Side-chain swaps in a minibinder for Hfq

The target is the bacterial RNA-binding protein Hfq.

Target sequence: MGVKGQLLQDPFLNILRKERIPVSIYLVNGIKLQGQIDSFDQYVVLLKNSVTQMVYKHAISTIVPAKAISIPIPADTQTEQDEP

Starting binder: SDPKRRRRWRLVLRLSANLRELDAELADGRTPAEVLRRRVARIREIFREIEEAAAEYAAEVGETQEVQILRVSFEAMARHLRELFAEVRRALQ

Every structure and effect described here comes from comparing computer predictions of the complex, and none is measured.

1. Is Ala76Glu + Met77Arg predicted to give a stronger binder, a weaker one, or no change? In the starting binder's third helix, Ala76 rests against Hfq's His58 and Ala59, and Met77 against Hfq's Met54 and Tyr56. The prediction is a much weaker binder. The mutant has no reliable placement on the target, possibly because two long, charged side chains replace nonpolar ones in a closely packed area.

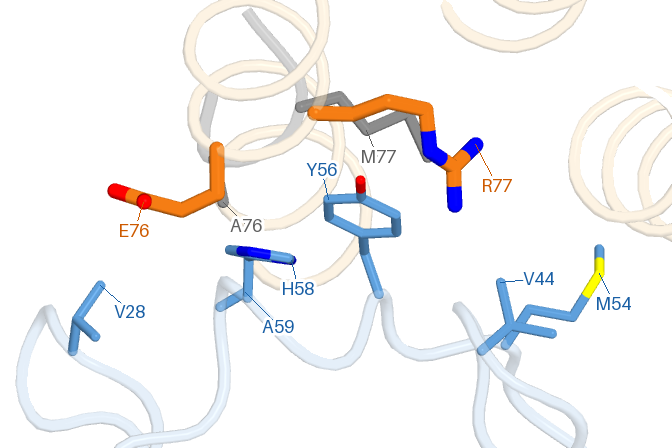
Ala76Glu + Met77Arg near Hfq's Met54, Tyr56, His58 and Ala59, with old side chains in gray, new ones in orange and target residues in blue. Here and below, any dashes link polar atoms that lie close in one sampled model; the text counts only contacts that most of the models share.

2. Is the Ile69Phe mutant modelled as a stronger binder than the running best, still the starting design? Ile69, in the third helix, touches Hfq's strand residues Leu33 and Gln53. No, it is predicted to be weaker. Its bound position is uncertain, but a rigid ring may fit poorly where a smaller, branched side chain sat.

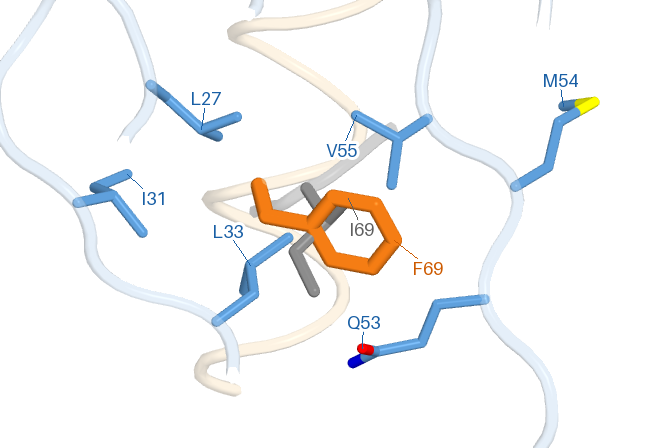
Ile69Phe with Hfq's Leu27, Ile31, Leu33 and Gln53.

3. Does Leu19Asn + His80Tyr leave computed binding unchanged? Leu19, in the first helix, touches Hfq's Tyr43, while His80, in the third, meets Hfq's Tyr43 and His58 and hydrogen-bonds to its Tyr56. No, predicted binding goes down. Asn19 still touches Hfq's Tyr43, and Tyr80 bonds to that residue in place of Tyr56. The binder's Ser16 and Ser73 lose their hydrogen bonds to the target, suggesting that the helices sit less well.

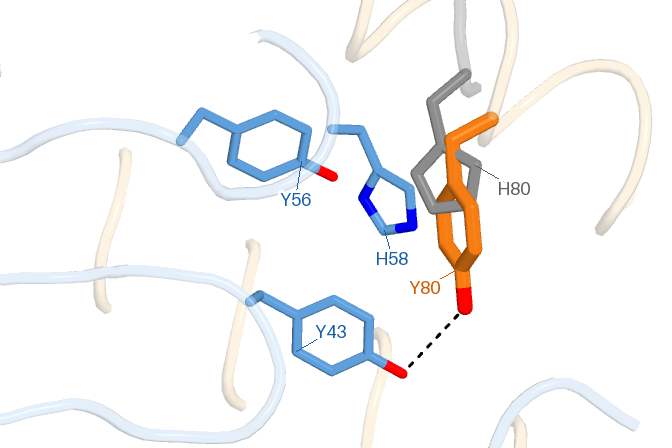
His80Tyr with Hfq's Tyr43, Tyr56 and His58.

4. Is Trp9Phe expected to damage binding? Trp9, in the first helix, leans on Hfq's Leu46. It isn't; predicted binding improves, and this mutant becomes the running best. Phe9 lies along Hfq's Thr52, Gln53 and Met54. The binder's Arg5 gains a hydrogen bond to the backbone of Hfq's Thr52, and its Leu13 and Ile69 gain packing, though its Val12 leaves Hfq's Val44. The smaller ring probably settles more easily against this strand.

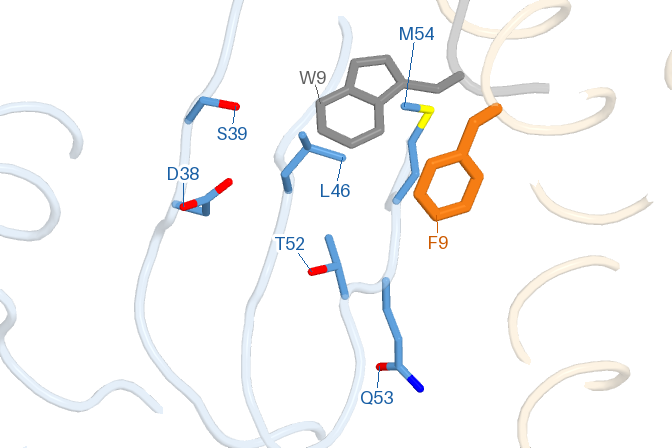
Trp9Phe with Hfq's Leu46, Thr52, Gln53 and Met54.

5. Is Phe9Lys + Gln65Tyr neutral for modelled binding? Phe9 covers Hfq's strand from Thr52 to Met54, while Gln65, in the third helix, only grazes Hfq's Ile31 and Lys32. No, it is predicted to be highly detrimental. Tyr65 meets Hfq's Ile31 and bonds to its Lys32 backbone, but Lys9 leaves the strand, and the binder's Arg5, Leu13 and Asp23 lose contacts. Losing the ring at position 9 likely outweighs anything the tyrosine adds.

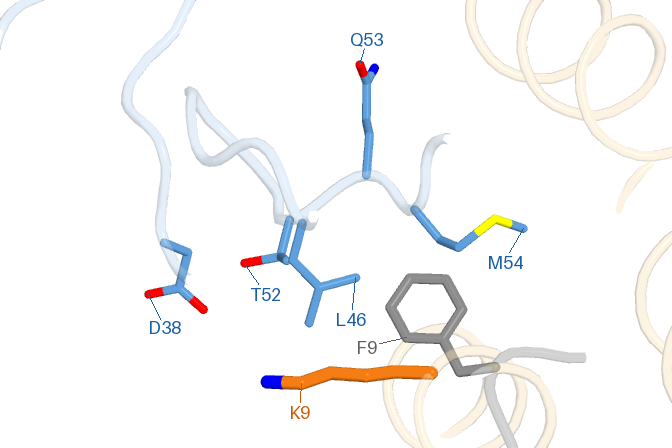
Phe9Lys with Hfq's Leu46, Thr52, Gln53 and Met54.

6. Where does the prediction put Leu70Phe + Ser73Asn: stronger, weaker or unchanged? Both sit in the third helix, where Leu70 has no lasting target contact and Ser73 hydrogen-bonds to the backbone of Hfq's Tyr56. It is predicted to be stronger, and both swaps join the running best. Asn73 bonds to the backbone of Hfq's Met54 and Tyr56, while Phe70 makes no steady contact. An amide can both donate and accept hydrogen bonds, which may suit this exposed strand, though neither swap is tested alone.

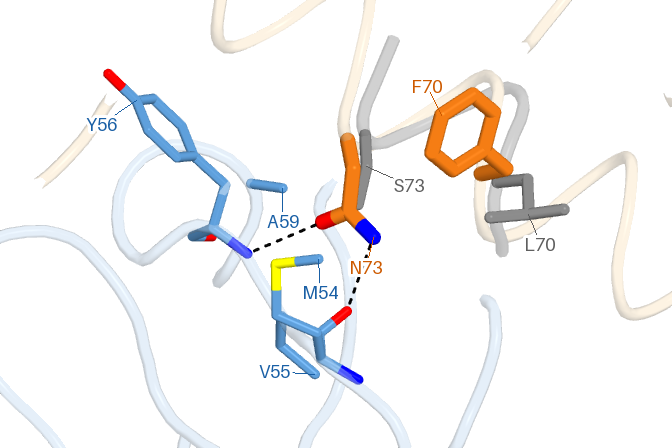
Leu70Phe + Ser73Asn with Hfq's Met54, Val55 and Tyr56.

7. Is Arg5Met + Leu13Ile predicted to bind more strongly than the running best? In the first helix, Arg5 bonds to the backbone of Hfq's Thr52, and Leu13 brushes Hfq's Val44. No, modelled binding is weaker. Met5 hardly reaches the target and Ile13 has no stable contact. A plausible cause is that methionine cannot replace arginine as a hydrogen-bond donor.

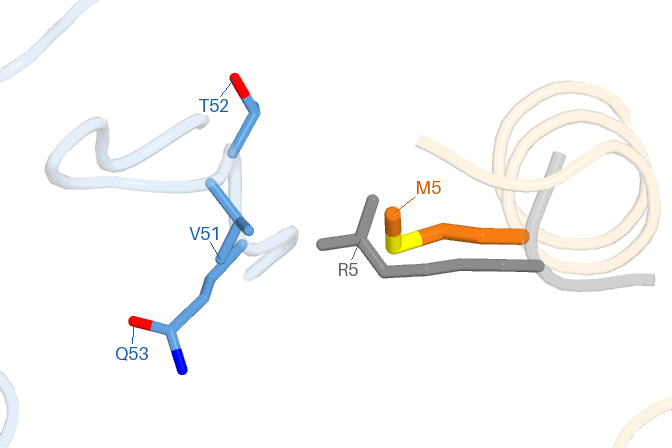
Arg5Met with Hfq's Val51, Thr52 and Gln53.

8. Does computed binding stay the same with Asp23Leu + His80Glu? Asp23, in the first helix, hydrogen-bonds to Hfq's loop residues Gln42 and Tyr43, and His80 meets Hfq's Tyr43, Tyr56 and His58. No, predicted binding falls sharply, and no dependable bound arrangement emerges. Leucine's side chain cannot hydrogen-bond and glutamate has no ring to pack among aromatic neighbours, so either swap could be responsible.

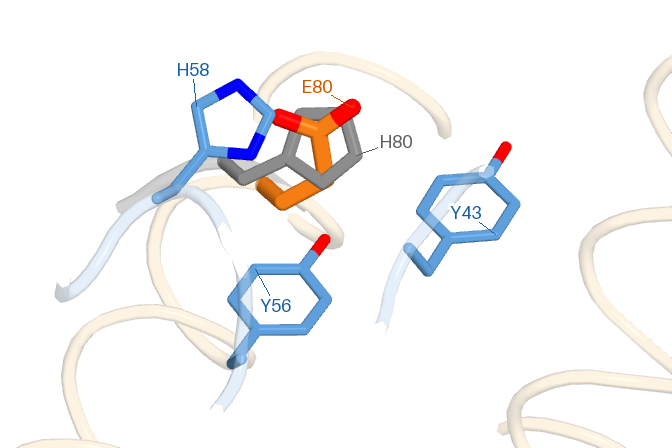
His80Glu with Hfq's Tyr43, Tyr56 and His58.

9. Does Leu13Glu + Arg20His harm modelled binding? Leu13 just reaches Hfq's Val44, while Arg20, also in the first helix, lies along Hfq's Asp41, Gln42 and Tyr43 and forms a salt bridge with that aspartate. It does; predicted binding suffers. His20 makes only a hydrogen bond to Hfq's Gln42, and Glu13 finds no steady partner. The lost charge pairing and loop packing may matter more than a new contact between the binder's Phe70 and Hfq's Met54.

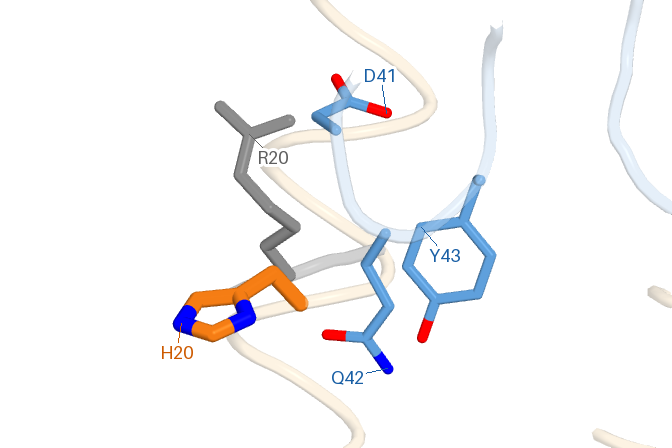
Arg20His with Hfq's Asp41, Gln42 and Tyr43.

10. Is Val12Phe + Val72Gln predicted to be a neutral change? Val12, in the first helix, touches Hfq's Met54, and Val72, in the third, touches Hfq's Leu27 and Asn29. No, it is computed to be detrimental. Those contacts persist, and Gln72 adds packing with Hfq's Val28 and a hydrogen bond to its Asn29. The contacts do not explain the decline.

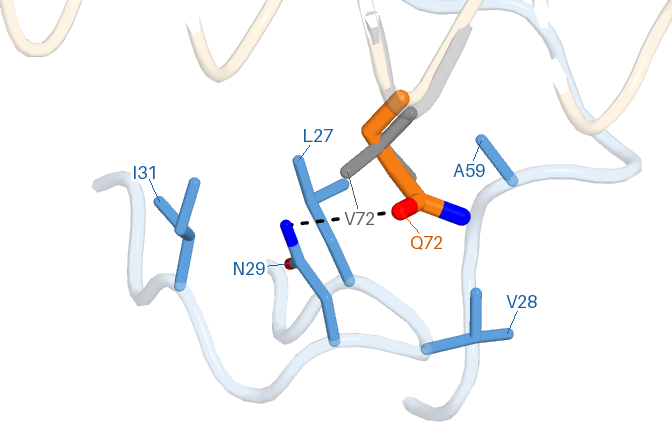
Val72Gln with Hfq's Leu27, Val28 and Asn29.

11. Is Glu21Gln + Ala54Leu expected to strengthen binding, weaken it or leave it alone? Neither the binder's Glu21, in the first helix, nor its Ala54, in the second, keeps contact with Hfq. Predicted binding strengthens, and both swaps enter the running best. The new residues also stay off the target, although the binder's Leu13 regains contact with Hfq's Met54. The effect is presumably indirect, and the contacts leave its cause open.

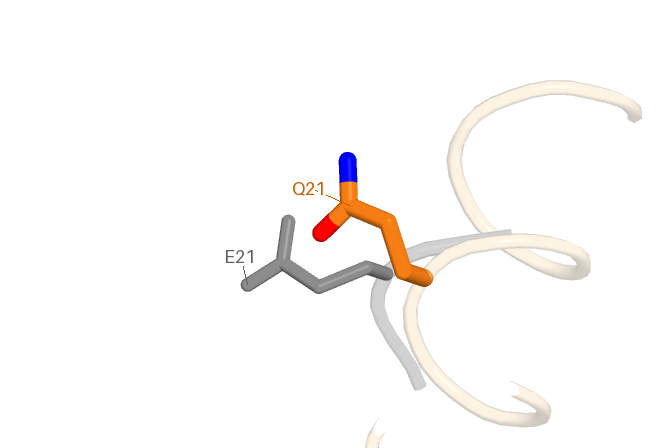
Glu21Gln, with no target residue near enough to draw.

12. Is Leu13Trp + Ala76Tyr modelled as a stronger binder than the running best? Leu13 touches Hfq's Met54, and Ala76 faces Hfq's helical residues His58 and Ala59. No, it is predicted to be weaker. Trp13 extends to Hfq's Phe40, Asp41, Val44 and Leu46, and Tyr76 to its Val28. However, the binder's Phe9 loses Hfq's Gln53, and its Val72 loses Hfq's Leu27. The added bulk may displace neighbours that already fit well.

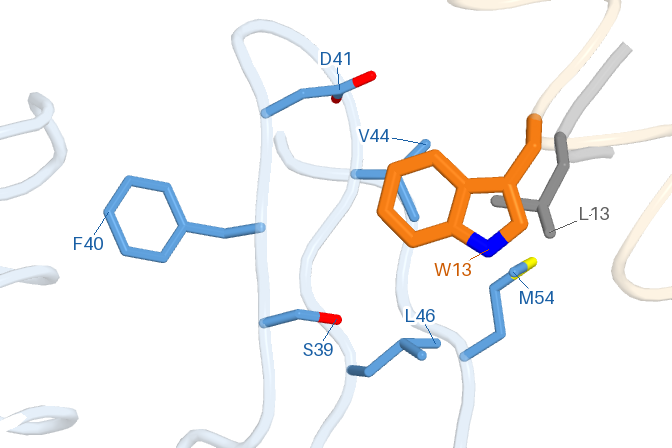
Leu13Trp with Hfq's Phe40, Asp41, Val44, Leu46 and Met54.

13. Does Ser16Asp + Arg20Lys leave predicted binding as it is? Both first-helix residues engage Hfq's Asp41, Ser16 through a hydrogen bond and Arg20 through a salt bridge. No, computed binding goes down. Lys20 keeps the bridge but loses touch with Hfq's Gln42, and Asp16 puts a negative charge beside Hfq's Asp41. Repulsion in place of a hydrogen bond is a likely contributor.

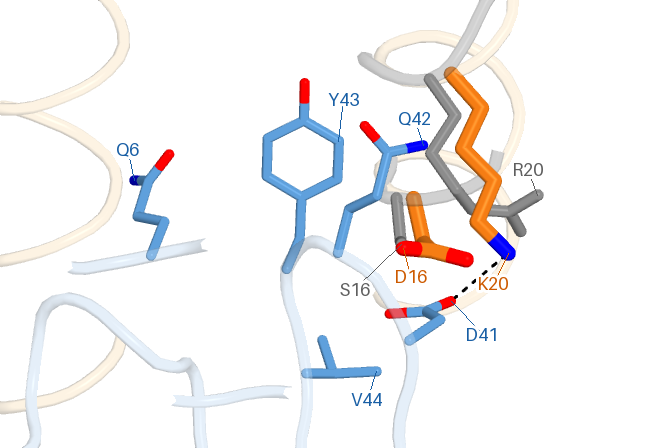
Ser16Asp + Arg20Lys with Hfq's Asp41, Gln42 and Tyr43.

14. Does Asn73Phe + Met77Phe damage computed binding? Asn73 bonds to the backbone of Hfq's Met54 and Tyr56, and Met77 rests on that tyrosine. It does; predicted binding suffers badly. Phe77 keeps the tyrosine contact, and Phe73 spreads over Hfq's Leu27, Met54, Val55, Tyr56 and Ala59, but the backbone bonds vanish. The binder's Phe9 also slips off Hfq's Thr52 and Gln53. Broader nonpolar contact seems a poor substitute for hydrogen bonds to this strand.

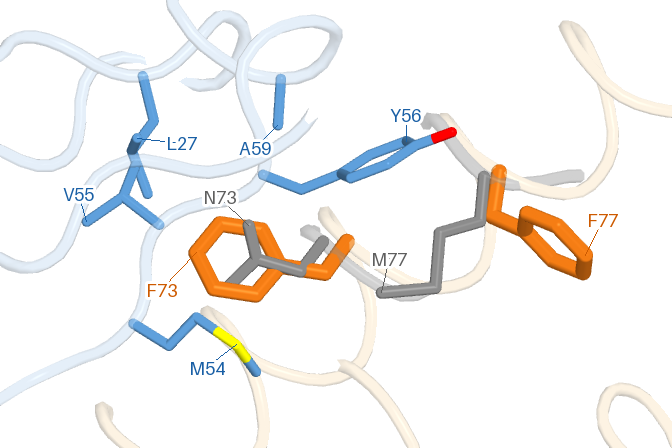
Asn73Phe + Met77Phe with Hfq's Leu27, Met54, Val55, Tyr56 and Ala59.

15. Is Phe9His + Ser16Gly neutral as far as predicted binding goes? Phe9 lies on Hfq's Thr52, Gln53 and Met54, and Ser16 bonds to Hfq's Asp41. No, it is modelled as very detrimental. His9 keeps only Hfq's Thr52, bonding to its backbone while the binder's Arg5 stops doing so, and Gly16 merely skims Hfq's Tyr43. Reduced strand packing, the missing serine hydroxyl and glycine's tendency to loosen helices could all contribute.

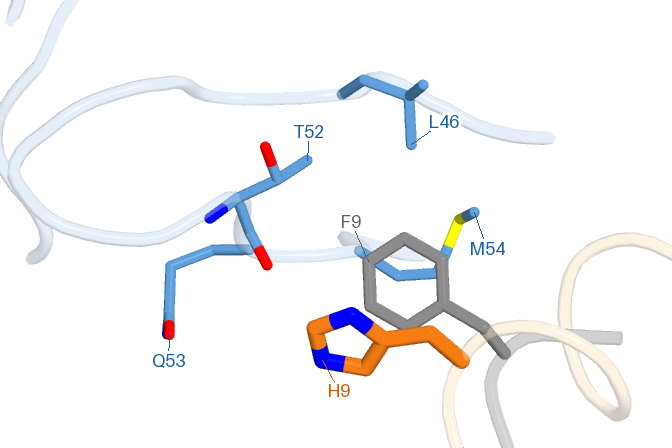
Phe9His with Hfq's Leu46, Thr52, Gln53 and Met54.

16. Is Leu15Lys + Val72Ile computed to be stronger, weaker or no different? Leu15, in the first helix, lightly touches Hfq's Tyr56, and Val72 sits against Hfq's Leu27 and Asn29. It is predicted to be far weaker. With no trustworthy bound structure, contacts cannot show whether the new charge or the slightly larger isoleucine is responsible.

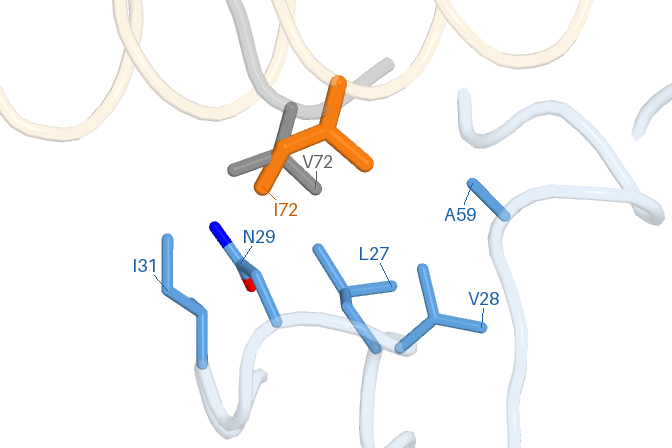
Val72Ile with Hfq's Leu27, Val28 and Asn29.

17. Is Arg79Tyr + His80Phe predicted to bind more tightly than the running best? Arg79, in the third helix, grazes Hfq's Val28 and His58, while His80 nestles among Hfq's Tyr43, Tyr56 and His58, hydrogen-bonding to Tyr56. No, expected binding is much weaker, and the mutant cannot be placed with confidence. Phenylalanine keeps a ring but lacks histidine's nitrogens, so a lost hydrogen bond may contribute.

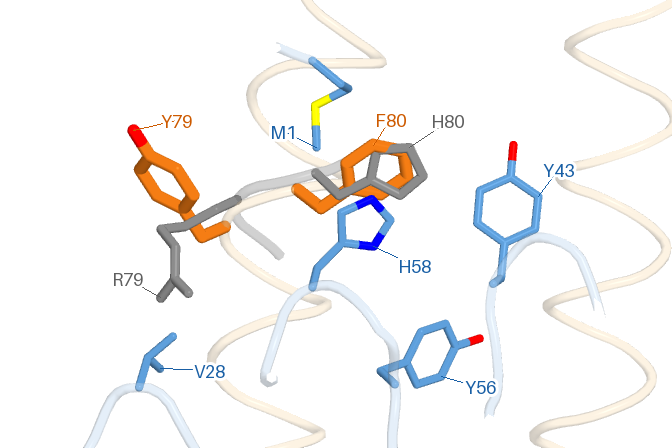
Arg79Tyr + His80Phe with Hfq's Val28, Tyr43, Tyr56 and His58.

18. Is modelled binding unchanged by Leu19Glu + Asp23Asn? Leu19 lies against Hfq's Tyr43 and Tyr56, and Asp23 bonds to Hfq's Gln42 and Tyr43. No, predicted binding drops steeply. Glu19 still touches both tyrosines and now bonds to Hfq's Tyr56, while the binder's His80 loses its bond there. Asn23 bonds only to Hfq's Tyr43. Burying a charge that competes with the histidine, along with a looser hold on the loop, may account for the drop.

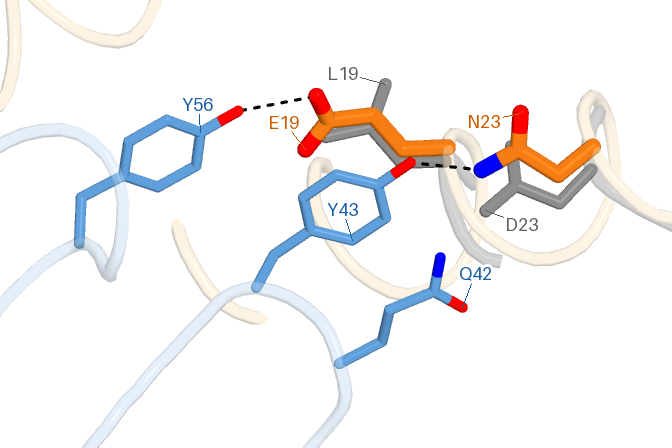
Leu19Glu + Asp23Asn with Hfq's Gln42, Tyr43 and Tyr56.

The best design overall is mutant 11, which carries Trp9Phe + Glu21Gln + Ala54Leu + Leu70Phe + Ser73Asn. It is predicted to bind far better than the starting design, and its interface is modelled with confidence.

Final binder: SDPKRRRRFRLVLRLSANLRQLDAELADGRTPAEVLRRRVARIREIFREIEEALAEYAAEVGETQEVQIFRVNFEAMARHLRELFAEVRRALQ

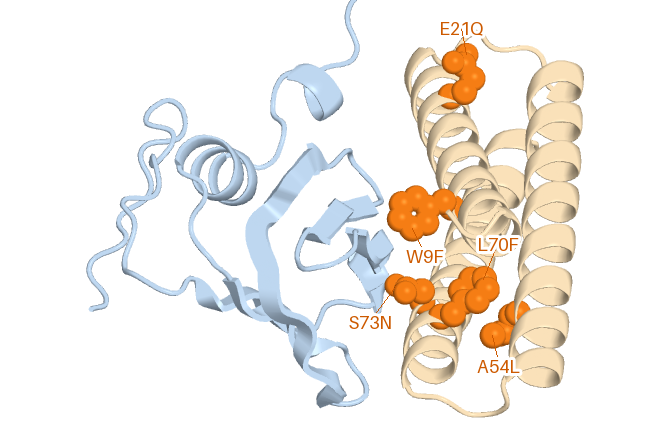
The final complex, with Hfq in pale blue, the binder in pale orange and the side chains that differ from the start as orange spheres.

What does Hfq want from a binder? The predictions favor first and third helices that together grip its strand from Thr52 to Tyr56. On the binder, that means phenylalanine at 9, the only improvement traced to a single swap, a hydrogen-bond donor such as arginine at 5, and a small amide at 73 to pair with the target's backbone. Facing Hfq's loop from Asp41 to Tyr43, they favor serine at binder position 16, arginine at 20 and aspartate at 23. Around Hfq's Tyr43, Tyr56 and His58, they favor nonpolar side chains at binder positions 19 and 77, and histidine at 80, which offers both a ring and a hydrogen bond.

The binder's Val12, Leu13, Ile69, Val72 and Ala76 appear best kept nonpolar and at their present size. The predictions disfavor extra bulk at these positions, an acid at 16 beside Hfq's Asp41, and charges in place of nonpolar packing residues. Most of these preferences are inferred from paired swaps, so each position's share is uncertain. Across the mutants, the predictions tend to favor preserving the existing hydrogen bonds and close fit over simply touching more of Hfq.